The target is a DUF3764 domain-containing protein from Rhodobacterales.

Target sequence: MKTQVMTFNISNTFEEWVESFDSHRELQAAAGMMPLFRGPHEDDPQKVCVVIQVEDDAKLAAFMAENEASILESGHLLHTTESNTYL

Starting nanobody, numbered sequentially along the chain: QVQLQESGGGLVQPGGSLRLSCAASGRIPGFYQMSWFRQAPGKEREFVAVASRGGSATFYADSVQGRFTVSRDDAKNTVYLQMNSLKPEDTAVYYCAIVKFSASRGVQHYWGQGTQVTVSA

Folding the sequences together gives this model.
Amino acid sequence: MKTQVMTFNISNTFEEWVESFDSHRELQAAAGMMPLFRGPHEDDPQKVCVVIQVEDDAKLAAFMAENEASILESGHLLHTTESNTYL
Amino acid sequence: QVQLQESGGGLVQPGGSLRLSCAASGRIPGFYQMSWFRQAPGKEREFVAVASRGGSATFYADSVQGRFTVSRDDAKNTVYLQMNSLKPEDTAVYYCAIVKFSASRGVQHYWGQGTQVTVSA
Repeated sequence: MKTQVMTFNISNTFEEWVESFDSHRELQAAAGMMPLFRGPHEDDPQKVCVVIQVEDDAKLAAFMAENEASILESGHLLHTTESNTYL
Repeated sequence: QVQLQESGGGLVQPGGSLRLSCAASGRIPGFYQMSWFRQAPGKEREFVAVASRGGSATFYADSVQGRFTVSRDDAKNTVYLQMNSLKPEDTAVYYCAIVKFSASRGVQHYWGQGTQVTVSA
């Protein structure tokens, strides 16, 4: 298991983004992913942090590819994403 | 090895239109998006527009919303940018980008060489 810490900007409200994010819980679990945290930056509600445990880096990438449109519609702006992996 | 080839730039008067295109070739494994960025003289490169596969989801920078339209032809692995009502502040080198995500490497950008768009009287 690896822990991924991601930050990114969103084009929607946090409420809209988190509703979409949480709606993917079963798909995430099937892909071997377990969210540990999701929340907005204290000073910028358009900046989000996600901490997620993943079985395999490739499974995260495959999940995002399979859900590309819904991820963009949630407001996740991919080009702003920073990610770090912890063991 | 991915290659990106932009075209369609040029000199246009204010209020005019241009259509940019960018074809991606080569093997592009994993998850990525095709996007447009631009860089004006003396400024940092900024995001312009993105479309998902199938073109069902799009997003635009505030400065171009309502004037620019991004679209994709997935069969040709090509992204387009229709630019209408052009203004002098749209003057920039426009870059096509592959924005690729992997958990191990984060976000990586693969850039084309850019195409110059100049809006002046």

All structures and outcomes here are predictions from a model, and none has been checked by experiment.

The first mutant carries V99T, F101L and G106S in the binder's CDR3. Val99 rests against target Leu78 and His79, Phe101 spans target Met6, Leu60, Met64, Leu78 and Thr81, and Gly106 grazes target Ser83. The mutant comes out far behind in the prediction. Thr99 keeps only His79 and Leu101 only Leu78, while Ser106 adds little. Leucine probably covers too little of this hydrophobic patch, though the changes cannot be judged separately.

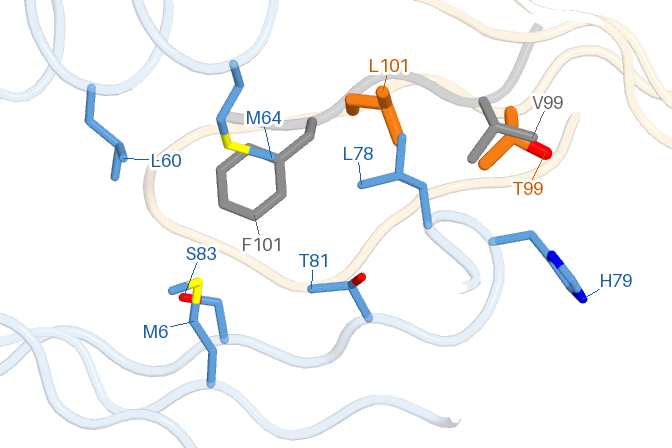
F101L and V99T near target Met6, Leu60, Met64, Leu78, His79 and Thr81, with old side chains gray, new ones orange and target residues blue. Here and below, any dashes link polar atoms that lie close in one sampled model; the text counts only contacts that most of the models share.

R53G and S56D alter CDR2 of the starting design. Arg53 holds target Glu68 through a salt bridge and a backbone hydrogen bond, and Ser56 brushes target Ala69 and Glu73. The modelled interaction gets weaker. Gly53 keeps the backbone bond but cannot form the salt bridge, and Asp56 sits beside Glu73. Removing a positive charge and adding a negative one likely suits this acidic surface poorly.

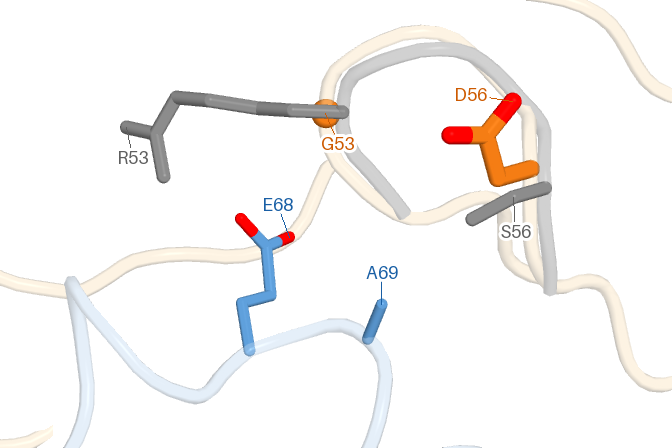
R53G and S56D with target Glu68 and Ala69.

Next come F31I, F59N and S104M. In CDR1, Phe31 contacts target Met64, Ala65, Glu68 and Leu78. In CDR2, Phe59 meets target Ser11 and Leu77, and in CDR3, Ser104 skims target Asp57 and Thr85. This is a much poorer predicted binder. Ile31 no longer reaches Leu78, Asn59 keeps its neighbors and hydrogen-bonds to Ser11, and Met104 finds no lasting partner. Losing aromatic surface may cost more than the new bond returns.

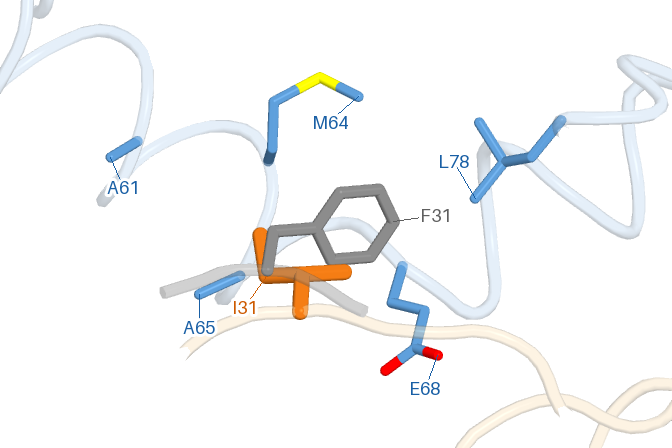
F31I with target Ala61, Met64, Ala65, Glu68 and Leu78.

G106Q alone replaces the CDR3 glycine that lightly touches target Ser83. It ranks lower than the starting design. Gln106 makes no stable contact, and although binder Arg105 gains a salt bridge to target Asp57, binder Ala103 loses Asp57 and its backbone bond to target Thr85. The larger residue seems to rearrange the loop unprofitably.

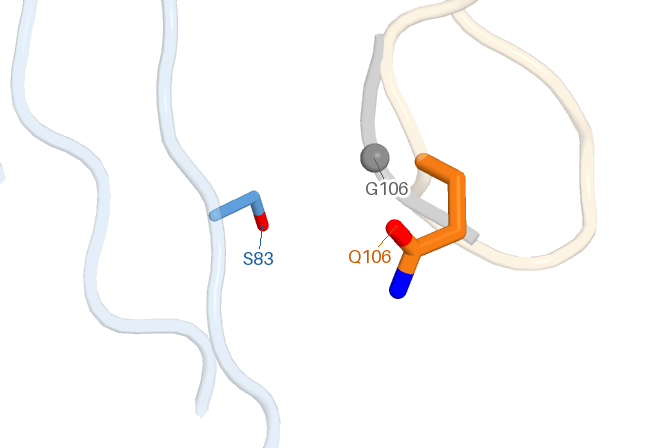
G106Q beside target Ser83.

Q33I changes a CDR1 residue that lies against target Leu78. The mutant comes out ahead in the prediction and becomes the working design. Ile33 touches both Leu78 and target His79, and a branched hydrocarbon plausibly fits there better than a polar amide. Elsewhere, binder Phe31 reaches target Ala61, Ser102 bonds through its backbone to target Gln4, and Ala103 meets target Val54, although Val99 lets go of Leu78.

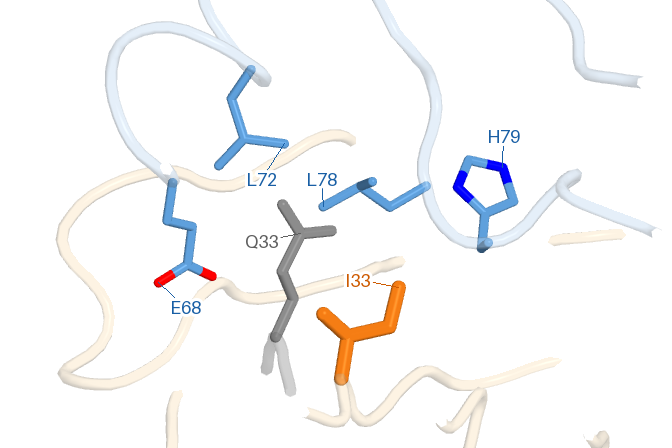
Q33I with target Glu68, Leu72, Leu78 and His79.

K100G, Q108Y and H109Y go into CDR3 of this working design. Lys100 and Gln108 have no regular target partners, while His109 hydrogen-bonds to the backbone of target Thr81 and touches target Glu82. By the score the mutant is far inferior. The model cannot place it reliably, so there are no new contacts to read. Losing the histidine's bond or loosening the loop with glycine could each contribute.

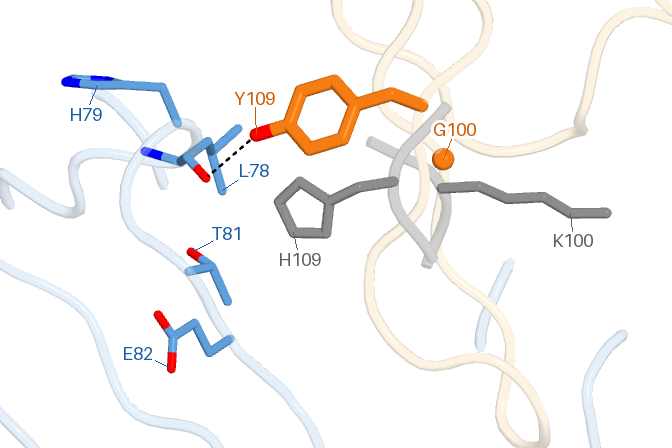
H109Y and K100G with target Leu78, His79, Thr81 and Glu82.

F101W enlarges the CDR3 ring that now sits on target Met64, Leu78 and Thr81. The modelled interaction gets much weaker, and no dependable binding geometry emerges. The bulkier indole may be hard to accommodate with these particular neighbors, but there are no contacts to confirm that.

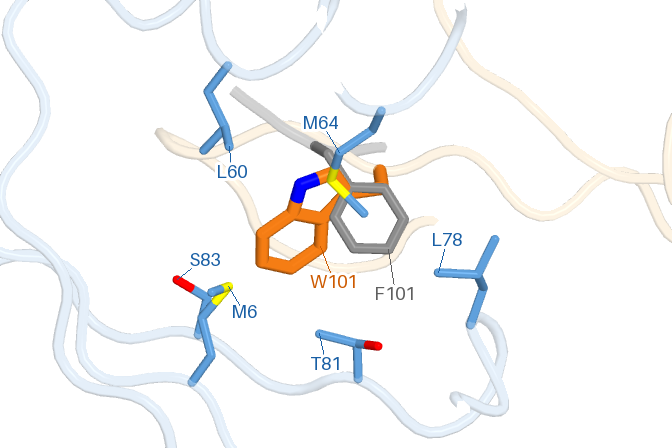
F101W with target Met6, Leu60, Met64, Leu78, Thr81 and Ser83.

S52I and G54S are both in CDR2, where Ser52 touches target Glu68 and Gly54 has no consistent contact. The result is a better predicted binder, and both changes join Q33I in the working design. Ile52 extends from Glu68 to target Leu72 and Leu78, while Ser54 stays clear of the target. Binder Arg53 trades its backbone bond with Glu68 for a bond to the backbone of target Ala65, and binder Ser56 now hydrogen-bonds to Glu68. Covering the leucines is the likeliest benefit, though Ser54 could help shape the loop.

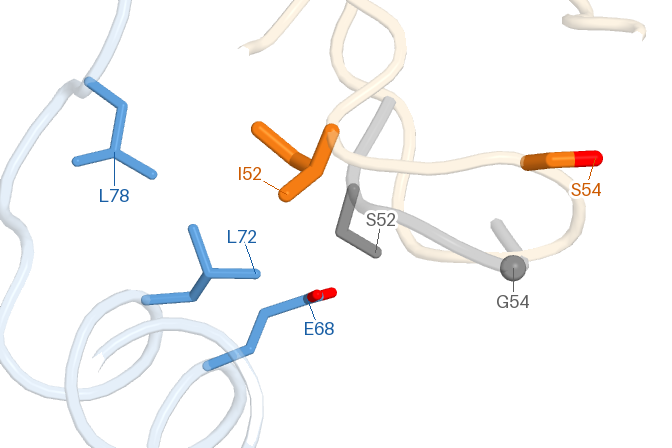
S52I and G54S with target Glu68, Leu72 and Leu78.

I33Q puts glutamine back where Ile33 contacts target Leu78 and His79. The mutant ranks far lower. The nanobody shifts on the target, and Gln33 touches Leu72 and Leu78 and hydrogen-bonds to the backbone of target His76 and Leu78, but loses His79. Binder Phe31 slides off target Ala61 and Ala65. Isoleucine is thus favored in both backgrounds, perhaps because its nonpolar fit also keeps CDR1 in position.

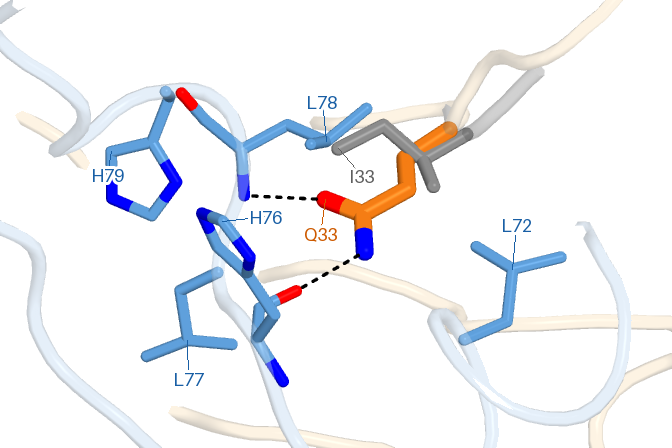
I33Q with target Leu72, His76, Leu77, Leu78 and His79, the earlier binder superimposed on the mutant's pose.

Another mutant combines I52T, R53E and V107W. Ile52 covers target Glu68, Leu72 and Leu78, and Arg53 pairs with Glu68 and bonds to Ala65. In CDR3, Val107 lies along target Thr81, Glu82 and Ser83, with a backbone bond to Ser83. The prediction puts the mutant far behind and leaves its placement uncertain. Glu53 would be expected to repel Glu68, threonine offers the leucines less nonpolar surface, and tryptophan may crowd the target's strand.

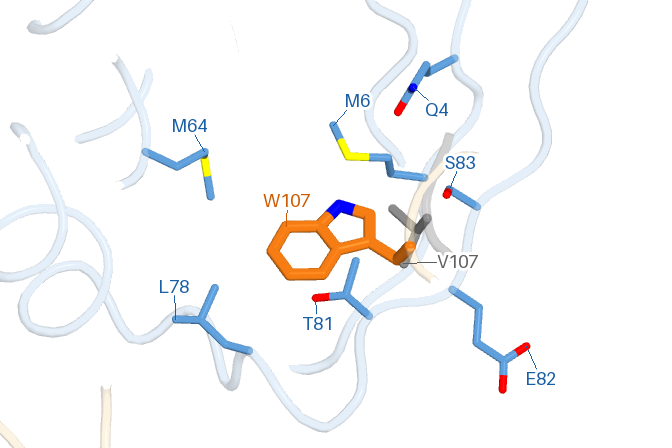
V107W with target Gln4, Met6, Met64, Leu78, Thr81, Glu82 and Ser83.

A57G in CDR2 is tried with F101P and A103S in CDR3. Ala57 only skirts target Glu68 and Leu72, and Phe101 rests on target Met64, Leu78 and Thr81. Ala103 nestles against target Val54, Asp56 and Asp57, with a backbone bond to Asp57. This mutant is a far poorer predicted binder, with no trustworthy docking arrangement. Proline is a natural suspect, since it removes the aromatic ring and constrains the backbone, but its effect is not isolated.

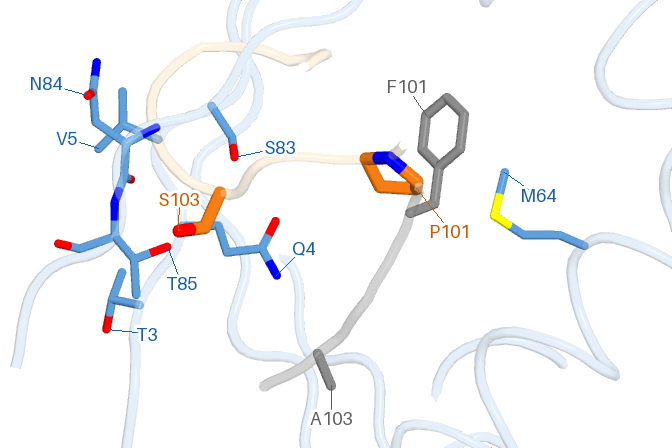
A103S and F101P near target Gln4, Met64, Ser83 and Thr85, the mutant overlaid on the earlier design's pose.

F59Y adds a hydroxyl to the CDR2 ring that now contacts target Leu72, and F101L replaces the ring on target Met64, Leu78 and Thr81. The pair ranks far below the working design, and the model settles on no clear complex. Both mutants containing Leu101 fare badly, which is consistent with a need for a broad ring there, although Tyr59 may share the cost.

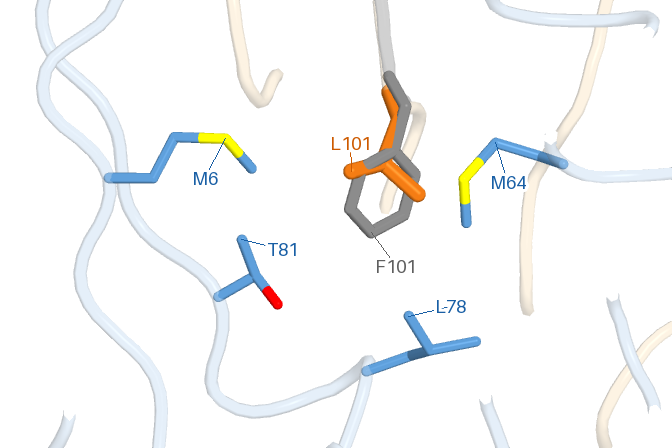
F101L with target Met6, Met64, Leu78 and Thr81.

F31L, A103K and H109Y touch separate parts of the interface. Phe31 lies on the target helix at Ala61, Met64 and Ala65, Ala103 sits by target Val54, Asp56 and Asp57, and His109 bonds to the backbone of target Thr81. The modelled interaction weakens sharply, and the pose is unreliable. Lysine might seem to suit the aspartates, but it may be too long for the space alanine occupies. The lost ring and histidine are equally possible causes.

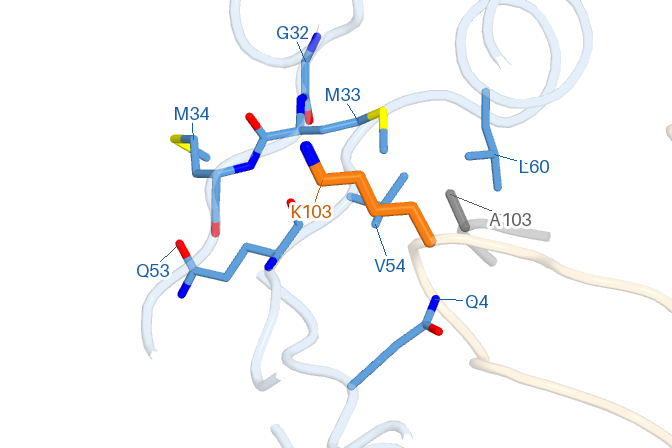
A103K near target Gln4, Met34, Gln53, Val54 and Leu60, the mutant overlaid on the earlier design's pose.

S102N changes a CDR3 residue whose backbone hydrogen-bonds to target Gln4. This mutant is greatly inferior by the score, and its position on the target cannot be resolved. Asparagine could in principle make the same backbone bond, so the contacts do not explain the drop. Serine's small size may matter to the loop's shape.

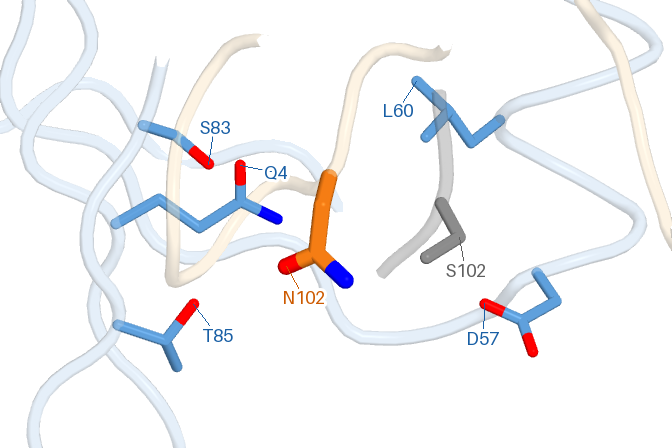
S102N near target Gln4, Asp57, Leu60, Ser83 and Thr85, the mutant overlaid on the earlier design's pose.

S56R replaces the CDR2 serine that hydrogen-bonds to target Glu68. It comes out far behind in the prediction. Arg56 finds no persistent partner despite the nearby glutamates, and binder Phe31 and Val107 lose target Ala61 and Glu82, respectively. A short, well-placed hydroxyl apparently serves better here than a long, flexible cation.

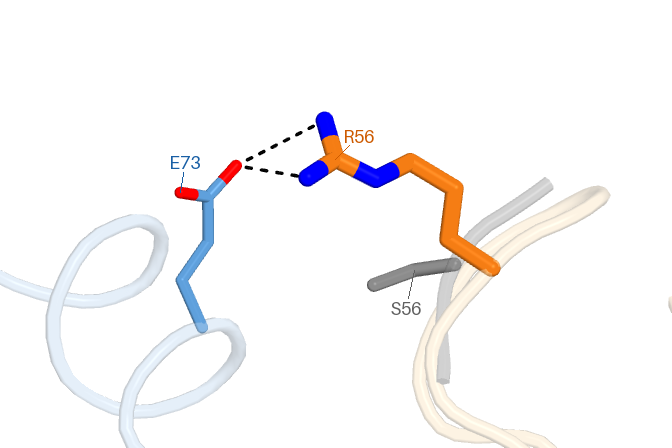
S56R with target Glu73, the earlier binder superimposed on the mutant's pose.

R105S and G106S lie in CDR3, where Arg105 grazes target Thr85 and Gly106 lightly meets target Gln4, Ser83 and Thr85. The mutant ranks much lower. Yet Ser105 gains a backbone bond to Gln4, and Ser106 hydrogen-bonds to Ser83 and Thr85. Binder Arg53 loses its bond to target Ala65, and Val107 loses target Glu82. The contacts hardly account for so large a fall, though removing a positive charge near an acidic target may play a part.

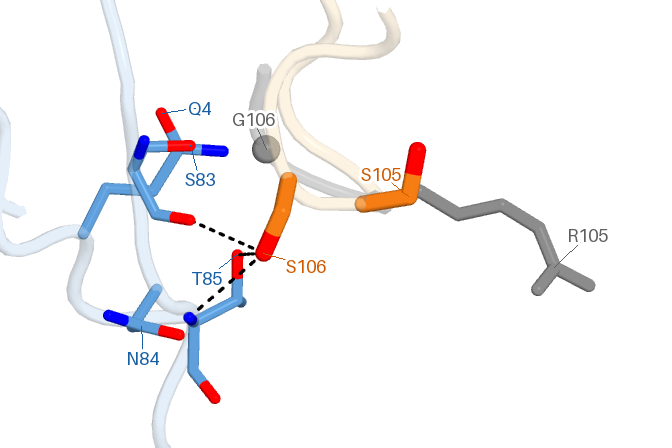
G106S and R105S with target Gln4, Ser83, Asn84 and Thr85.

F59I is paired with G106S, so Arg105 stays. Phe59 contacts target Leu72, and Gly106 just reaches target Gln4, Ser83 and Thr85. This is a poorer predicted binder than the working design. Ile59 keeps Leu72 and adds target Leu77, Ser106 again bonds to Ser83 and Thr85, and binder Val107 again loses target Glu82. Every mutant replacing Gly106 has fallen behind, which suggests that glycine's backbone freedom is worth more than these bonds.

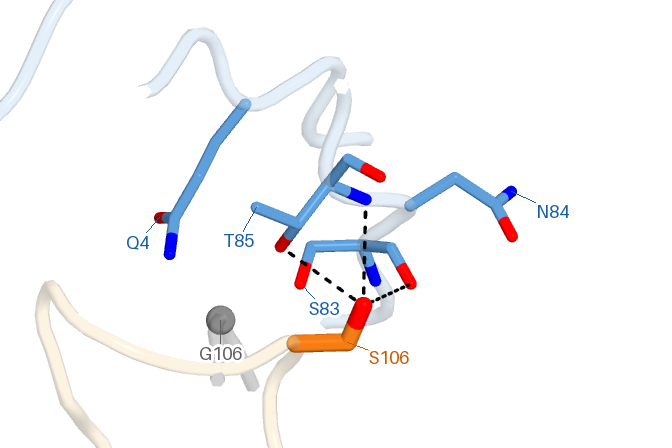
G106S with target Gln4, Ser83, Asn84 and Thr85.

I33Q, I52T and A103S make a residue in each CDR more polar. Ile33 touches target Leu78 and His79, Ile52 touches target Glu68, Leu72 and Leu78, and Ala103 adjoins target Val54, Asp56 and Asp57. The modelled interaction is much weaker. The nanobody moves, with Gln33 losing His79 and Thr52 losing Leu78. Ser103 bonds to Asp57 and target Thr85 but leaves Val54 and Asp56. Reduced nonpolar contact is a likely cause, and I33Q has already proved costly alone.

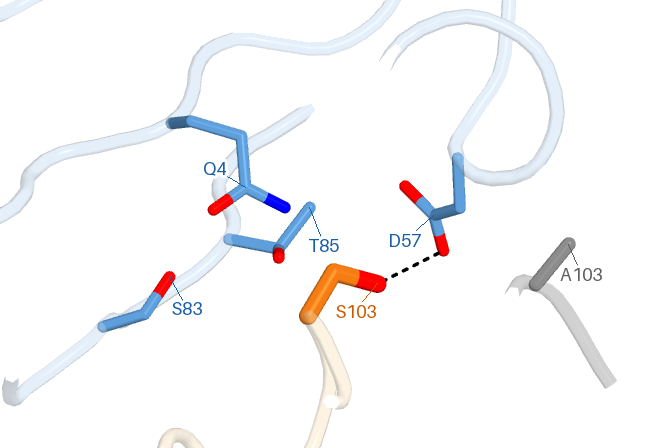
A103S with target Gln4, Asp57, Ser83 and Thr85, the earlier binder superimposed on the mutant's pose.

P29D in CDR1 accompanies V99I and F101W in CDR3. Pro29 has no sustained target contact, Val99 touches target His79, and Phe101 covers target Met64, Leu78 and Thr81. The mutant ranks higher, and all of its changes enter the working design. Asp29 remains off the target, while Ile99 and Trp101 keep their predecessors' partners. Binder Phe31 regains Leu78, Val50 meets His79 and Ala103 adds a backbone bond to target Gln4, although Ser104 gives up its bonds to target Asp57 and Arg53 its bond to target Ala65. The larger side chains may fill the hydrophobic patch more fully. Since F101W alone fared badly in an earlier background, its acceptance probably depends on the accompanying changes or on Ile52 and Ser54.

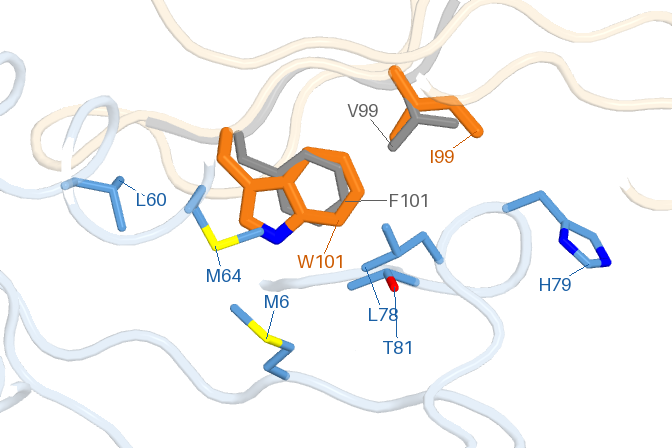
F101W and V99I with target Met6, Leu60, Met64, Leu78, His79 and Thr81.

This mutant is the best design overall, carrying P29D, Q33I, S52I, G54S, V99I and F101W. It comes out far ahead of the starting nanobody in the prediction, and its interface is modelled with confidence.

Final sequence: QVQLQESGGGLVQPGGSLRLSCAASGRIDGFYIMSWFRQAPGKEREFVAVAIRSGSATFYADSVQGRFTVSRDDAKNTVYLQMNSLKPEDTAVYYCAIIKWSASRGVQHYWGQGTQVTVSA

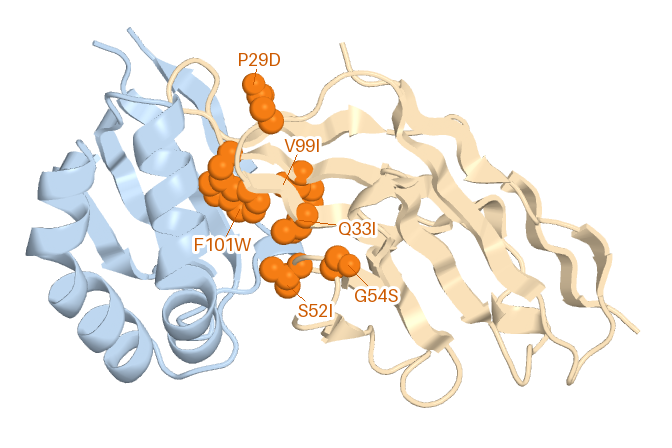
The whole final complex, with the target pale blue, the binder pale orange and side chains that differ from the start as orange spheres.

The predictions favor a binder that covers target Met64, Leu72, Leu78 and His79 with nonpolar side chains. Isoleucine at binder position 33 has the most direct support, and Ile52 extends that cover. Phe31, Trp101 and Ile52 join it around Leu78, while Ile99 and the binder's Phe47 and Val50 meet His79, and Phe59 meets Leu72. Positions 31 and 101 appear to want aromatic rings, with tryptophan at 101 acceptable only in the right surroundings.

At the edge of this patch, the predictions favor binder Arg53 for a salt bridge to target Glu68 and Ser56 for a hydrogen bond to it. CDR3 does best with small residues at Ser102, Ala103 and Gly106. In the final design, its backbone bonds to target Lys2, Gln4, Asp57 and Ser83, while binder Val107 and His109 hold target Thr81.

The predictions argue against polar residues at binder positions 33 and 52, smaller aliphatic replacements for the rings at 31 and 101, acidic residues near target Glu68, arginine at binder position 56, and extra bulk at the CDR3 tip, though several of these were seen only in combination. Additional hydrogen bonds repeatedly fail to improve predicted binding, especially when they come at the expense of hydrophobic contact.